# Mutating an antibody against 5-carboxymethyl-2-hydroxymuconate isomerase

The starting design was an antibody Fv set against a mostly helical face of 5-carboxymethyl-2-hydroxymuconate isomerase from Actinomycetes. All structures and binding effects here were computed, not measured.

Target: MPLIDVTYAPSVPESTLEALADHLPHLVSLAVECPEEPYDHNLQPGDVELRFHPRGPYDRSALDAVIEIRSKYFGSRAATRQPRVDTLHAAIADSTPLRNFGIYLTFPVAAWAQSD

Starting design: VH: EVQLLESGGGLVQPGGSLRLSCAASGFTVEKYRMSWVRQAPGKGLEWVSSIEYNLDKSYYADSVKGRFTISRDNSKNTLYLQMNSLRAEDTAVYYCARIISAAKNSEDYENVWGQGTTVTVSS VL: QAVLTQPASLSASPGASASLTCTLRSGFKVGYHSIYWYQQKPGSPPQYLLRYLSDSEKQQGSGVPSRFSGSKDASANAGILLISGLQSEDEADYYCMILHDFGAVFGGGTKLTVL

The two are predicted to dock like this:
């Protein structure tokens, strides 16, 4: 399950945050899709953990938002990391009013467990 | 100077196959998302397929998924559309297009369309 | 239901203004998307006119006269192409488009007649 953290400037409108909430789960799920973890009846696009973090008074950034994504390492994900994040960046700009933003797409070697 | 030129259209029977080509000049197709858009006689524009730059990721309209394949040959600076299992409703003018994402705001990133090539699927 | 809906036809007089609407289906919000506009004359490919997200985020196509402009009506969930000072050569089909889900979606087009 991808983890998505959006850190944003106070100047970002609520309507832009709503657009991100509406679209990031689907867009990120497609950006990390890989043969080792296919979508099927038990795993669906949009199964993500999405969190929003307003910037505080000591934060410094030239960007309106930074989107940090962590998805479990698979070889096919890592081999195409840069193309995946480039495509995702364009898709976010096409589906939301967000323009001045960056994305870190990371594939940590990790294990996941959750309740049924 | 930026140009797209489609070819390979023609008359084909239902169930047949056809390959369209789009020769690009003035830019490198490898560096851009490239698209096919079609227009049936007397109808509007319909997006058919796109291929991403820098990877083998391709996207298709539901109406053509499984039957059409978009590809490119970077050594020839050419985009292709392989059309299989053709149906009467695939009859259209097929345009090759460079459609620029809203992420790119420079005038160097302009939308460009070819002149189109006609595909007629008829018994 | 179509994602983008345009009226099939519109008529206007030379020198007047025409306002072409592009309405997004419920489930889409016009404020989220850059609206792309294309002009197509008979026997010719579509020509890019402009795209509009907001007054601060827009692009005019190369060589497109400033009398073509974009806007939005948020209450109608619609993009708008405004053509002022209509000329006879503005008679054409006009399409709106959004980029969505790694692809593109076109409106059905509006035939503009200049009488």
């Amino acid at each position: 399950m991808p983890l998505i953290d959006v850190t944003y400037a106070p100047s970002v409108p609520e309507s832009t945050l709503e657009a991100l909430a509406d679209h990031l789960p689907h867009l990120v799920s497609l950006a990390v899709e890989c043969p080792e973890e296919p979508y099927d009846h038990n795993l669906q696009p949009g199964d993500v953990e999405l969190r929003f973090h307003p910037r505080g008074p000591y934060d410094r950034s030239a960007l309106d938002a930074v989107i940090e994504i962590r998805s479990k390492y698979f070889g096919s994900r890592a081999a195409t990391r840069q193309p995946r994040v480039d495509t995702l960046h364009a898709a976010i700009a096409d589906s939301t009013p967000l323009r001045n933003f960056g994305i870190y797409l990371t594939f940590p070697v990790a294990a996941w467990a959750q309740s049924d | 100077e930026v140009q797209l030129l489609e070819s390979g259209g023609g008359l084909v029977q239902p169930g047949g196959s056809l390959r369209l080509s789009c020769a690009a000049s003035g830019f490198t197709v490898e560096k851009y998302r490239m698209s096919w858009v079609r227009q049936a006689p007397g109808k509007g524009l319909e997006w058919v397929s796109s291929i991403e730059y820098n990877l083998d990721k391709s996207y298709y309209a539901d109406s053509v998924k499984g039957r059409f394949t978009i590809s490119r040959d970077n050594s020839k600076n050419t985009l292709y559309l392989q059309m299989n299992s053709l149906r009467a409703e695939d009859t259209a003018v097929y345009y090759c297009a460079r459609i620029i994402s809203a992420a790119k705001n420079s005038e160097d990133y302009e939308n460009v369309w070819g002149q189109g090539t006609t595909v007629t699927v008829s018994s | 239901q179509a994602v983008l809906t345009q009226p099939a036809s519109l008529s206007a007089s030379p020198g007047a203004s025409a306002s072409l609407t592009c309405t997004l289906r419920s489930g889409f919000k016009v404020g989220y998307h850059s609206i792309y506009w294309y002009q197509q004359k008979p026997g010719s490919p579509p020509q890019y006119l402009l795209r509009y997200l907001s007054d601060s985020e827009k692009q005019q196509g190369s060589g497109v006269p400033s009398r073509f402009s974009g806007s939005k009506d948020a209450s109608a969930n619609a993009g708008i192409l405004l053509i002022s000072g209509l000329q006879s050569e503005d008679e054409a089909d006009y399409y709106c488009m959004i980029l969505h889900d790694f692809g593109a979606v076109f409106g059905g087009g509006t035939k503009l007649t200049v009488l």

H: and L: mark the antibody's heavy and light chains, each numbered sequentially. Target residues carry no prefix.

CDR-L3 rested L:Phe102 on a largely hydrophobic helical patch, while CDR-L1 and CDR-L2 reached the loop from Thr96 to Arg99. CDR-H2 lay along Pro83, Asp86 and Thr87, and CDR-H3 hydrogen-bonded to Asp94. Each mutant was compared with its parent, the best design up to that point.

## 1. L:L53N + L:E57D

In CDR-L2, L:Leu53 lay against Pro97 and L:Glu57 against Arg99. The mutant ranked far lower and could not be placed reliably. Losing the nonpolar cover on proline may have contributed.

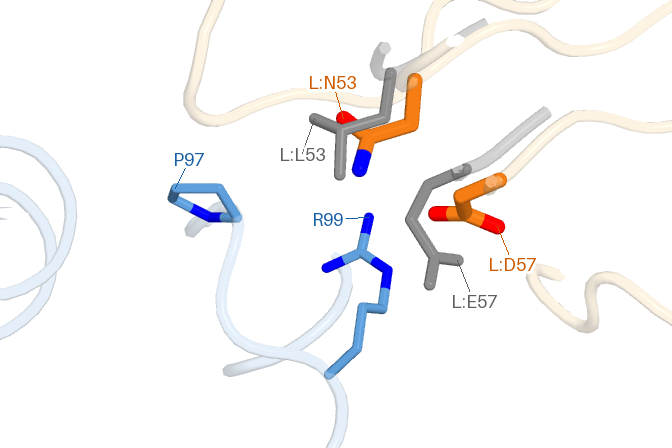
L:L53N + L:E57D overlaid on the parent's pose, with old side chains gray, new ones orange, and target residues Pro97 and Arg99 blue. Here and below, any dashes link polar atoms that lie close in one sampled model; the text counts only contacts that most of the models share.

## 2. H:L55D + L:D101Y + L:F102L

H:Leu55 touched Pro83, L:Asp101 hydrogen-bonded to His26, and L:Phe102 sat among Leu27, Leu30, Thr87 and Ala91. Predicted binding was sharply reduced. No dependable pose emerged, and the three mutations could not be judged separately.

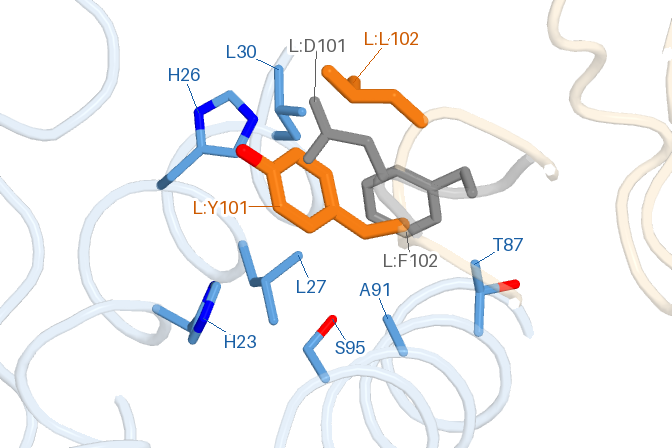
L:D101Y + L:F102L overlaid on the parent's pose near His26, Leu27, Leu30 and Thr87.

## 3. H:Y59N + L:L53V

H:Tyr59 grazed Thr87, and L:Leu53 covered Pro97. The modelled interaction got weaker. H:Asn59 made no lasting contact and L:Val53 only brushed Arg99, suggesting that the shorter side chains lacked reach. L:Glu57 gained a salt bridge to Arg99, but CDR-L1 lost hydrogen bonds to Asp22 and Arg99.

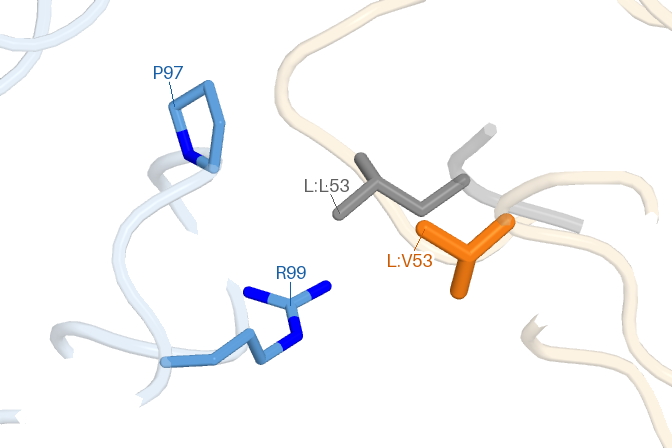
L:L53V beside Pro97 and Arg99.

## 4. H:K57H + L:H33S + L:L99H

H:Lys57 skimmed Leu30 and Glu33, L:His33 bonded to the Asp94 backbone and touched Ser95, and L:Leu99 leaned on Asp94. The calculation disfavored this mutant. L:His99 still met Asp94, but H:His57 had no stable partner. L:Ser33, probably too short, lost the hydrogen bond.

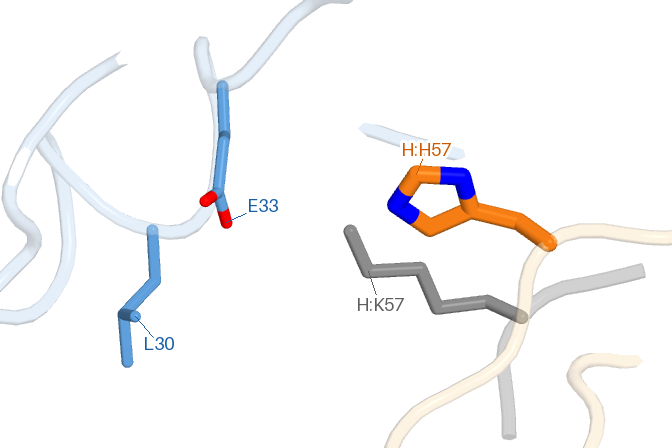
H:K57H beside Leu30 and Glu33.

## 5. L:D101Y

L:Asp101 in CDR-L3 hydrogen-bonded to His26. With tyrosine there, predicted binding improved, and this mutant became the parent. L:Tyr101 hydrogen-bonded to His23 and lay across His23, His26 and Leu27. Its ring probably covered helix surface that aspartate could not. By inference, mutant 2 had suffered from its other mutations or from the combination.

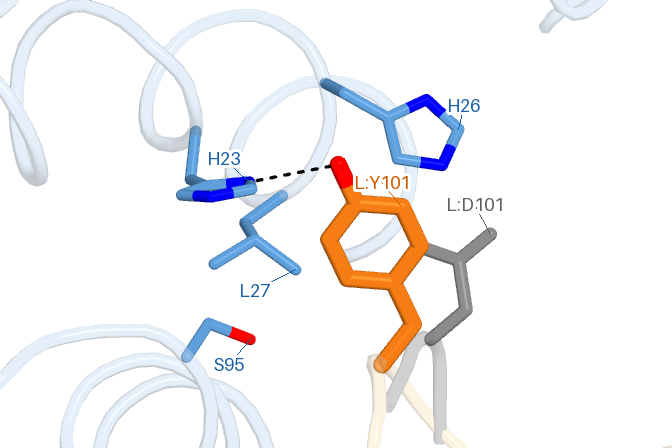
L:D101Y with His23, His26 and Leu27.

## 6. H:E52Q + L:S34E + L:L53W

H:Glu52 hydrogen-bonded to Thr87 and L:Ser34 to Arg99, while L:Leu53 touched Pro97 and Arg99. This combination ranked far below the parent, with no trustworthy pose. Glutamate and tryptophan may have crowded the target loop, despite glutamate's complementary charge.

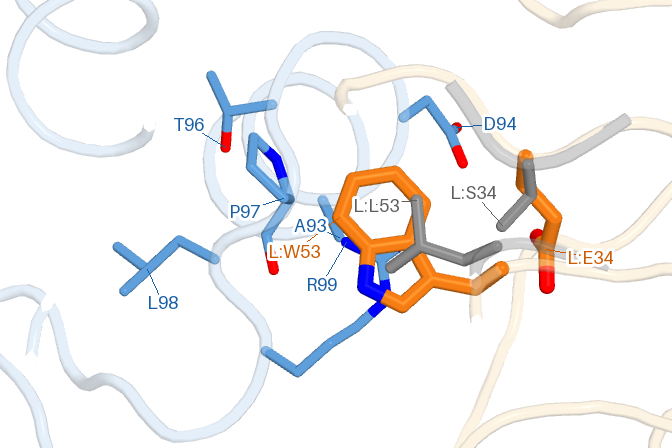
L:S34E + L:L53W overlaid on the parent's pose near Pro97 and Arg99.

## 7. H:Y53I + H:N54Y

In CDR-H2, H:Tyr53 rested on Asp86 and H:Asn54 on Pro83. Predicted binding was essentially unchanged, so the parent stayed. H:Ile53 met Pro83, and H:Tyr54 spread over Thr80, Pro83, Arg84 and Thr87. The contacts did not explain why this wider coverage brought no gain.

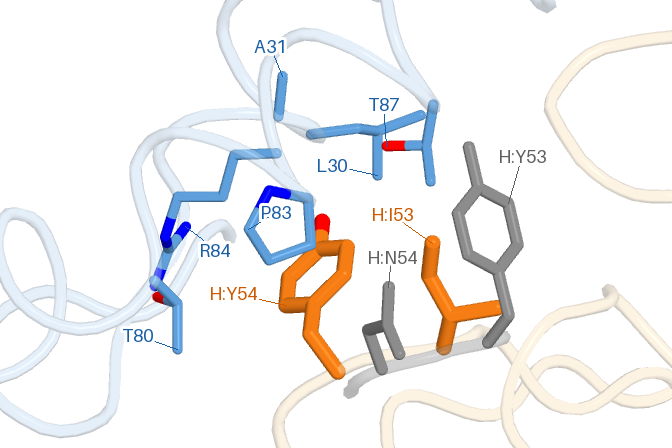
H:Y53I + H:N54Y near Thr80, Pro83, Arg84 and Thr87, with the parent overlaid on the mutant's pose.

## 8. H:Y53D + L:L53D + L:Y101M

H:Tyr53 touched Asp86, L:Leu53 met Pro97 and Arg99, and L:Tyr101 covered His23, His26 and Leu27. The modelled interaction became much weaker, and the pose was uncertain. Plausible causes included repulsion from Asp86, a charge against proline, and loss of the L:Tyr101 ring.

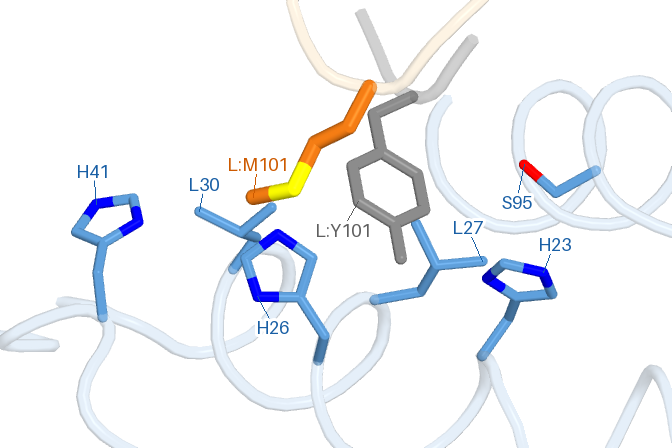
L:Y101M overlaid on the parent's pose near His23, His26 and Leu27.

## 9. L:H33Y + L:E57D

L:His33 bonded to the Asp94 backbone, and L:Glu57 lay against Arg99. The pair ranked higher and was carried forward. L:Tyr33 hydrogen-bonded to His23 and touched Ser95. L:Asp57 formed a salt bridge with Arg99, although the positive framework residue L:Arg51 also came near that arginine. Either tyrosine's reach or the charge pairing could explain the gain. The result also cast suspicion on L:L53N in mutant 1.

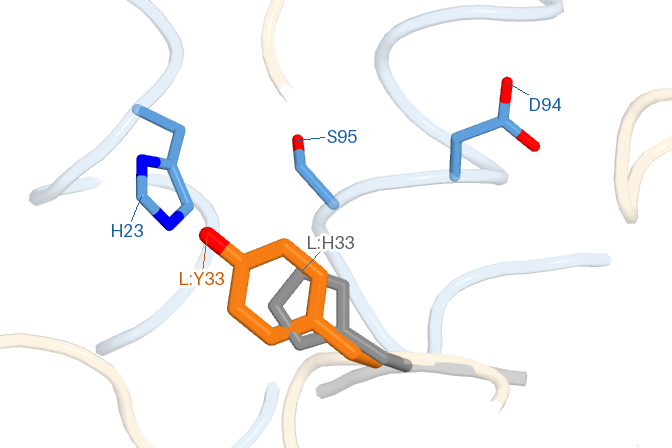
L:H33Y with His23, Asp94 and Ser95.

## 10. H:S101Q + L:Y32M

H:Ser101 in CDR-H3 hydrogen-bonded to Asp94 and the Ala90 backbone. L:Tyr32 covered Ala19, Asp22 and His23, bonded to Asp22, and paired backbones with Thr96. The mutant was strongly disfavored by the calculation and found no convincing placement. Glutamine may have been too long for serine's niche, and methionine lacked tyrosine's ring and hydroxyl.

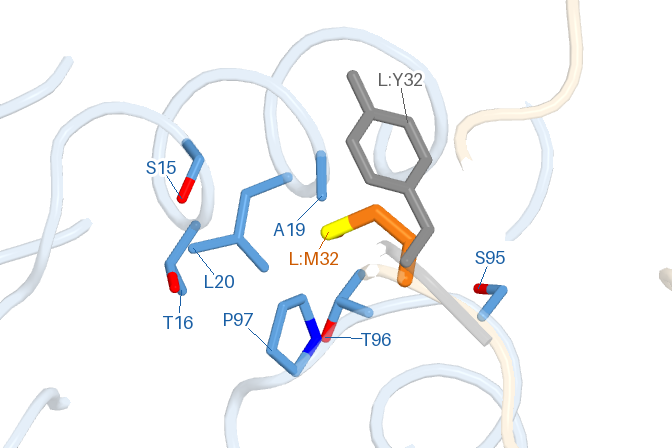
L:Y32M overlaid on the parent's pose near Ala19 and Thr96.

## 11. H:E52L + H:Y53P + L:Y32W

H:Glu52 touched Thr87, H:Tyr53 now only grazed Asp86 and Thr87, and L:Tyr32 covered Ala19, Asp22 and His23. The modelled interaction got stronger, making this the parent.

H:Leu52 and H:Pro53 both rested on Thr87. L:Trp32 lacked the hydrogen bond to Asp22 but kept the other contacts, reached Glu18 and bonded to the Ser15 backbone. H:Arg33 also gained a salt bridge to Asp94. The broad indole may have suited the helix, and nonpolar side chains the threonine's methyl group, but no mutation was tested alone.

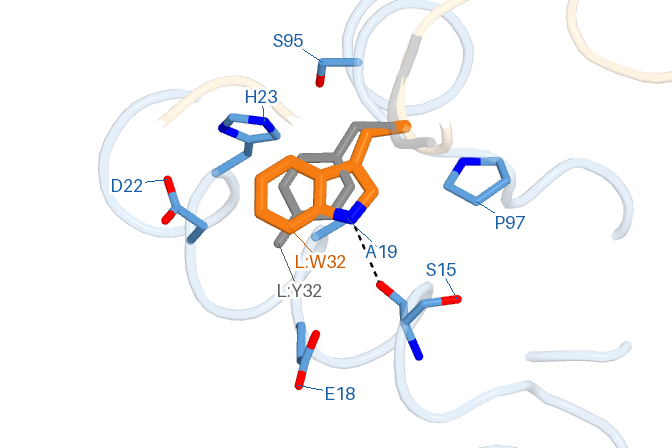
L:Y32W with Ser15, Glu18, Ala19, Asp22 and His23.

## 12. H:R33K + H:L52Q + L:F102N

H:Arg33 in CDR-H1 paired with Asp94, H:Leu52 touched Thr87, and L:Phe102 filled the patch around Leu27 and Leu30. Predicted binding fell steeply. H:Gln52 still met Thr87, but H:Lys33 lost the salt bridge, L:Asn102 scarcely reached the patch, and neighboring CDR-H2 contacts slipped. A small amide was probably a poor match for that hydrophobic surface, though the lost ion pair may also have mattered.

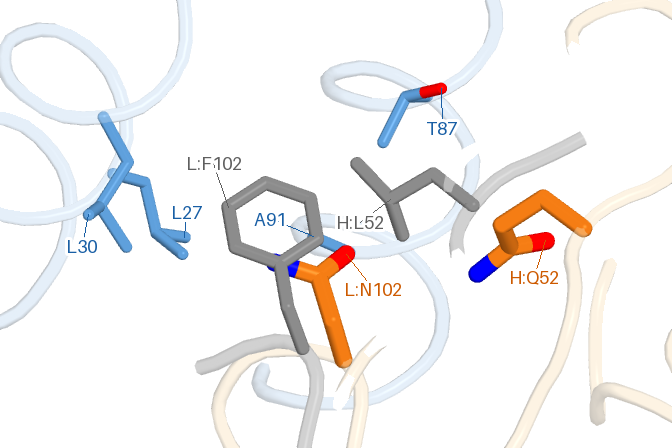
H:L52Q + L:F102N with Leu27, Leu30, Thr87 and Ala91.

## 13. L:L99K

L:Leu99 in CDR-L3 leaned on Asp94. The lysine mutant ranked lower. L:Lys99 touched Asp94 without forming a salt bridge, L:Tyr101 lost its His23 hydrogen bond while gaining a backbone bond to Ser95, and H:Pro53 left Thr87. With Asp94 already engaged by the heavy chain, lysine may have shed water for little return.

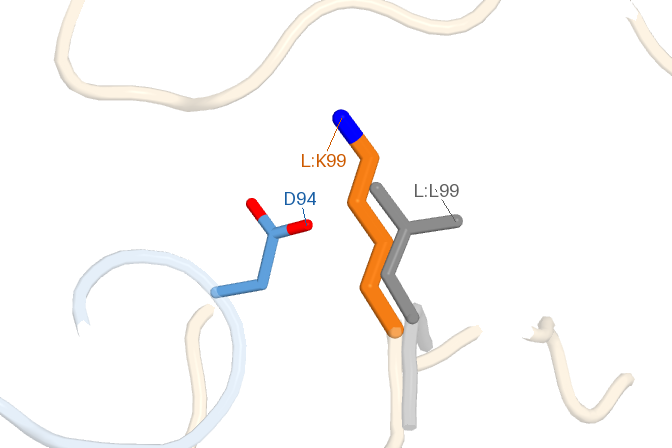
L:L99K beside Asp94.

## 14. L:W32Y + L:Y33H

L:Trp32 stretched from Ser15 to His23, and L:Tyr33 bonded to His23. Restoring both starting residues reduced predicted binding. Their original hydrogen bonds to Asp22 and Asp94 returned, while those to Ser15 and His23 disappeared, along with the Glu18 contact. As a pair, the larger rings apparently fitted this helix better.

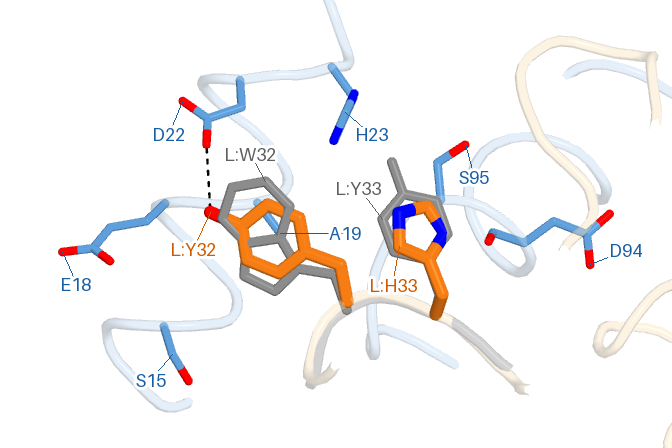
L:W32Y + L:Y33H with Ser15, Glu18, Asp22, His23 and Asp94.

## The final design and what the target wants

Mutant 11 was the best overall and ranked far above the start. It carried H:E52L + H:Y53P + L:Y32W + L:H33Y + L:E57D + L:D101Y.

Final design: VH: EVQLLESGGGLVQPGGSLRLSCAASGFTVEKYRMSWVRQAPGKGLEWVSSILPNLDKSYYADSVKGRFTISRDNSKNTLYLQMNSLRAEDTAVYYCARIISAAKNSEDYENVWGQGTTVTVSS VL: QAVLTQPASLSASPGASASLTCTLRSGFKVGWYSIYWYQQKPGSPPQYLLRYLSDSDKQQGSGVPSRFSGSKDASANAGILLISGLQSEDEADYYCMILHYFGAVFGGGTKLTVL

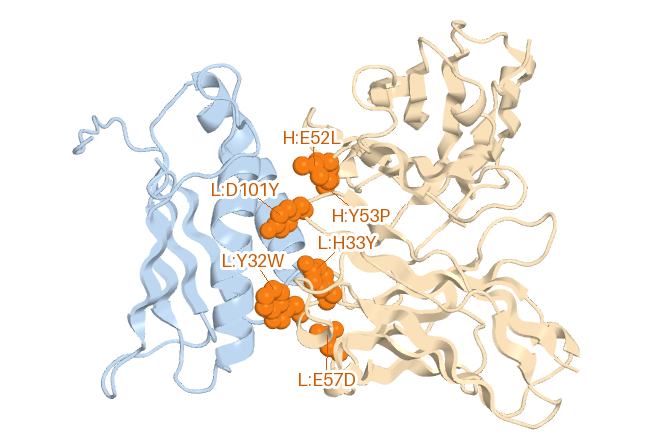
The final complex, with the target pale blue, the antibody pale orange, and side chains changed from the start as orange spheres.

The predictions favored light-chain aromatics over the target's helices. The clearest case was L:Tyr101 on His23, His26 and Leu27, followed by L:Trp32 and L:Tyr33 as a pair. They also favored keeping leucine rather than lysine at L:99, despite the nearby Asp94.

On the less direct evidence of combined mutations, they favored L:Phe102 in the hydrophobic patch, L:Leu53 on Pro97, and nonpolar H:Leu52 and H:Pro53 on Thr87. The preferred polar partners were H:Arg33 and H:Ser101 for Asp94, and L:Ser34 and L:Asp57 for Arg99. Combinations that shrank L:Phe102, replaced L:Leu53 or enlarged either serine were disfavored, and wider coverage around Pro83 brought no predicted benefit.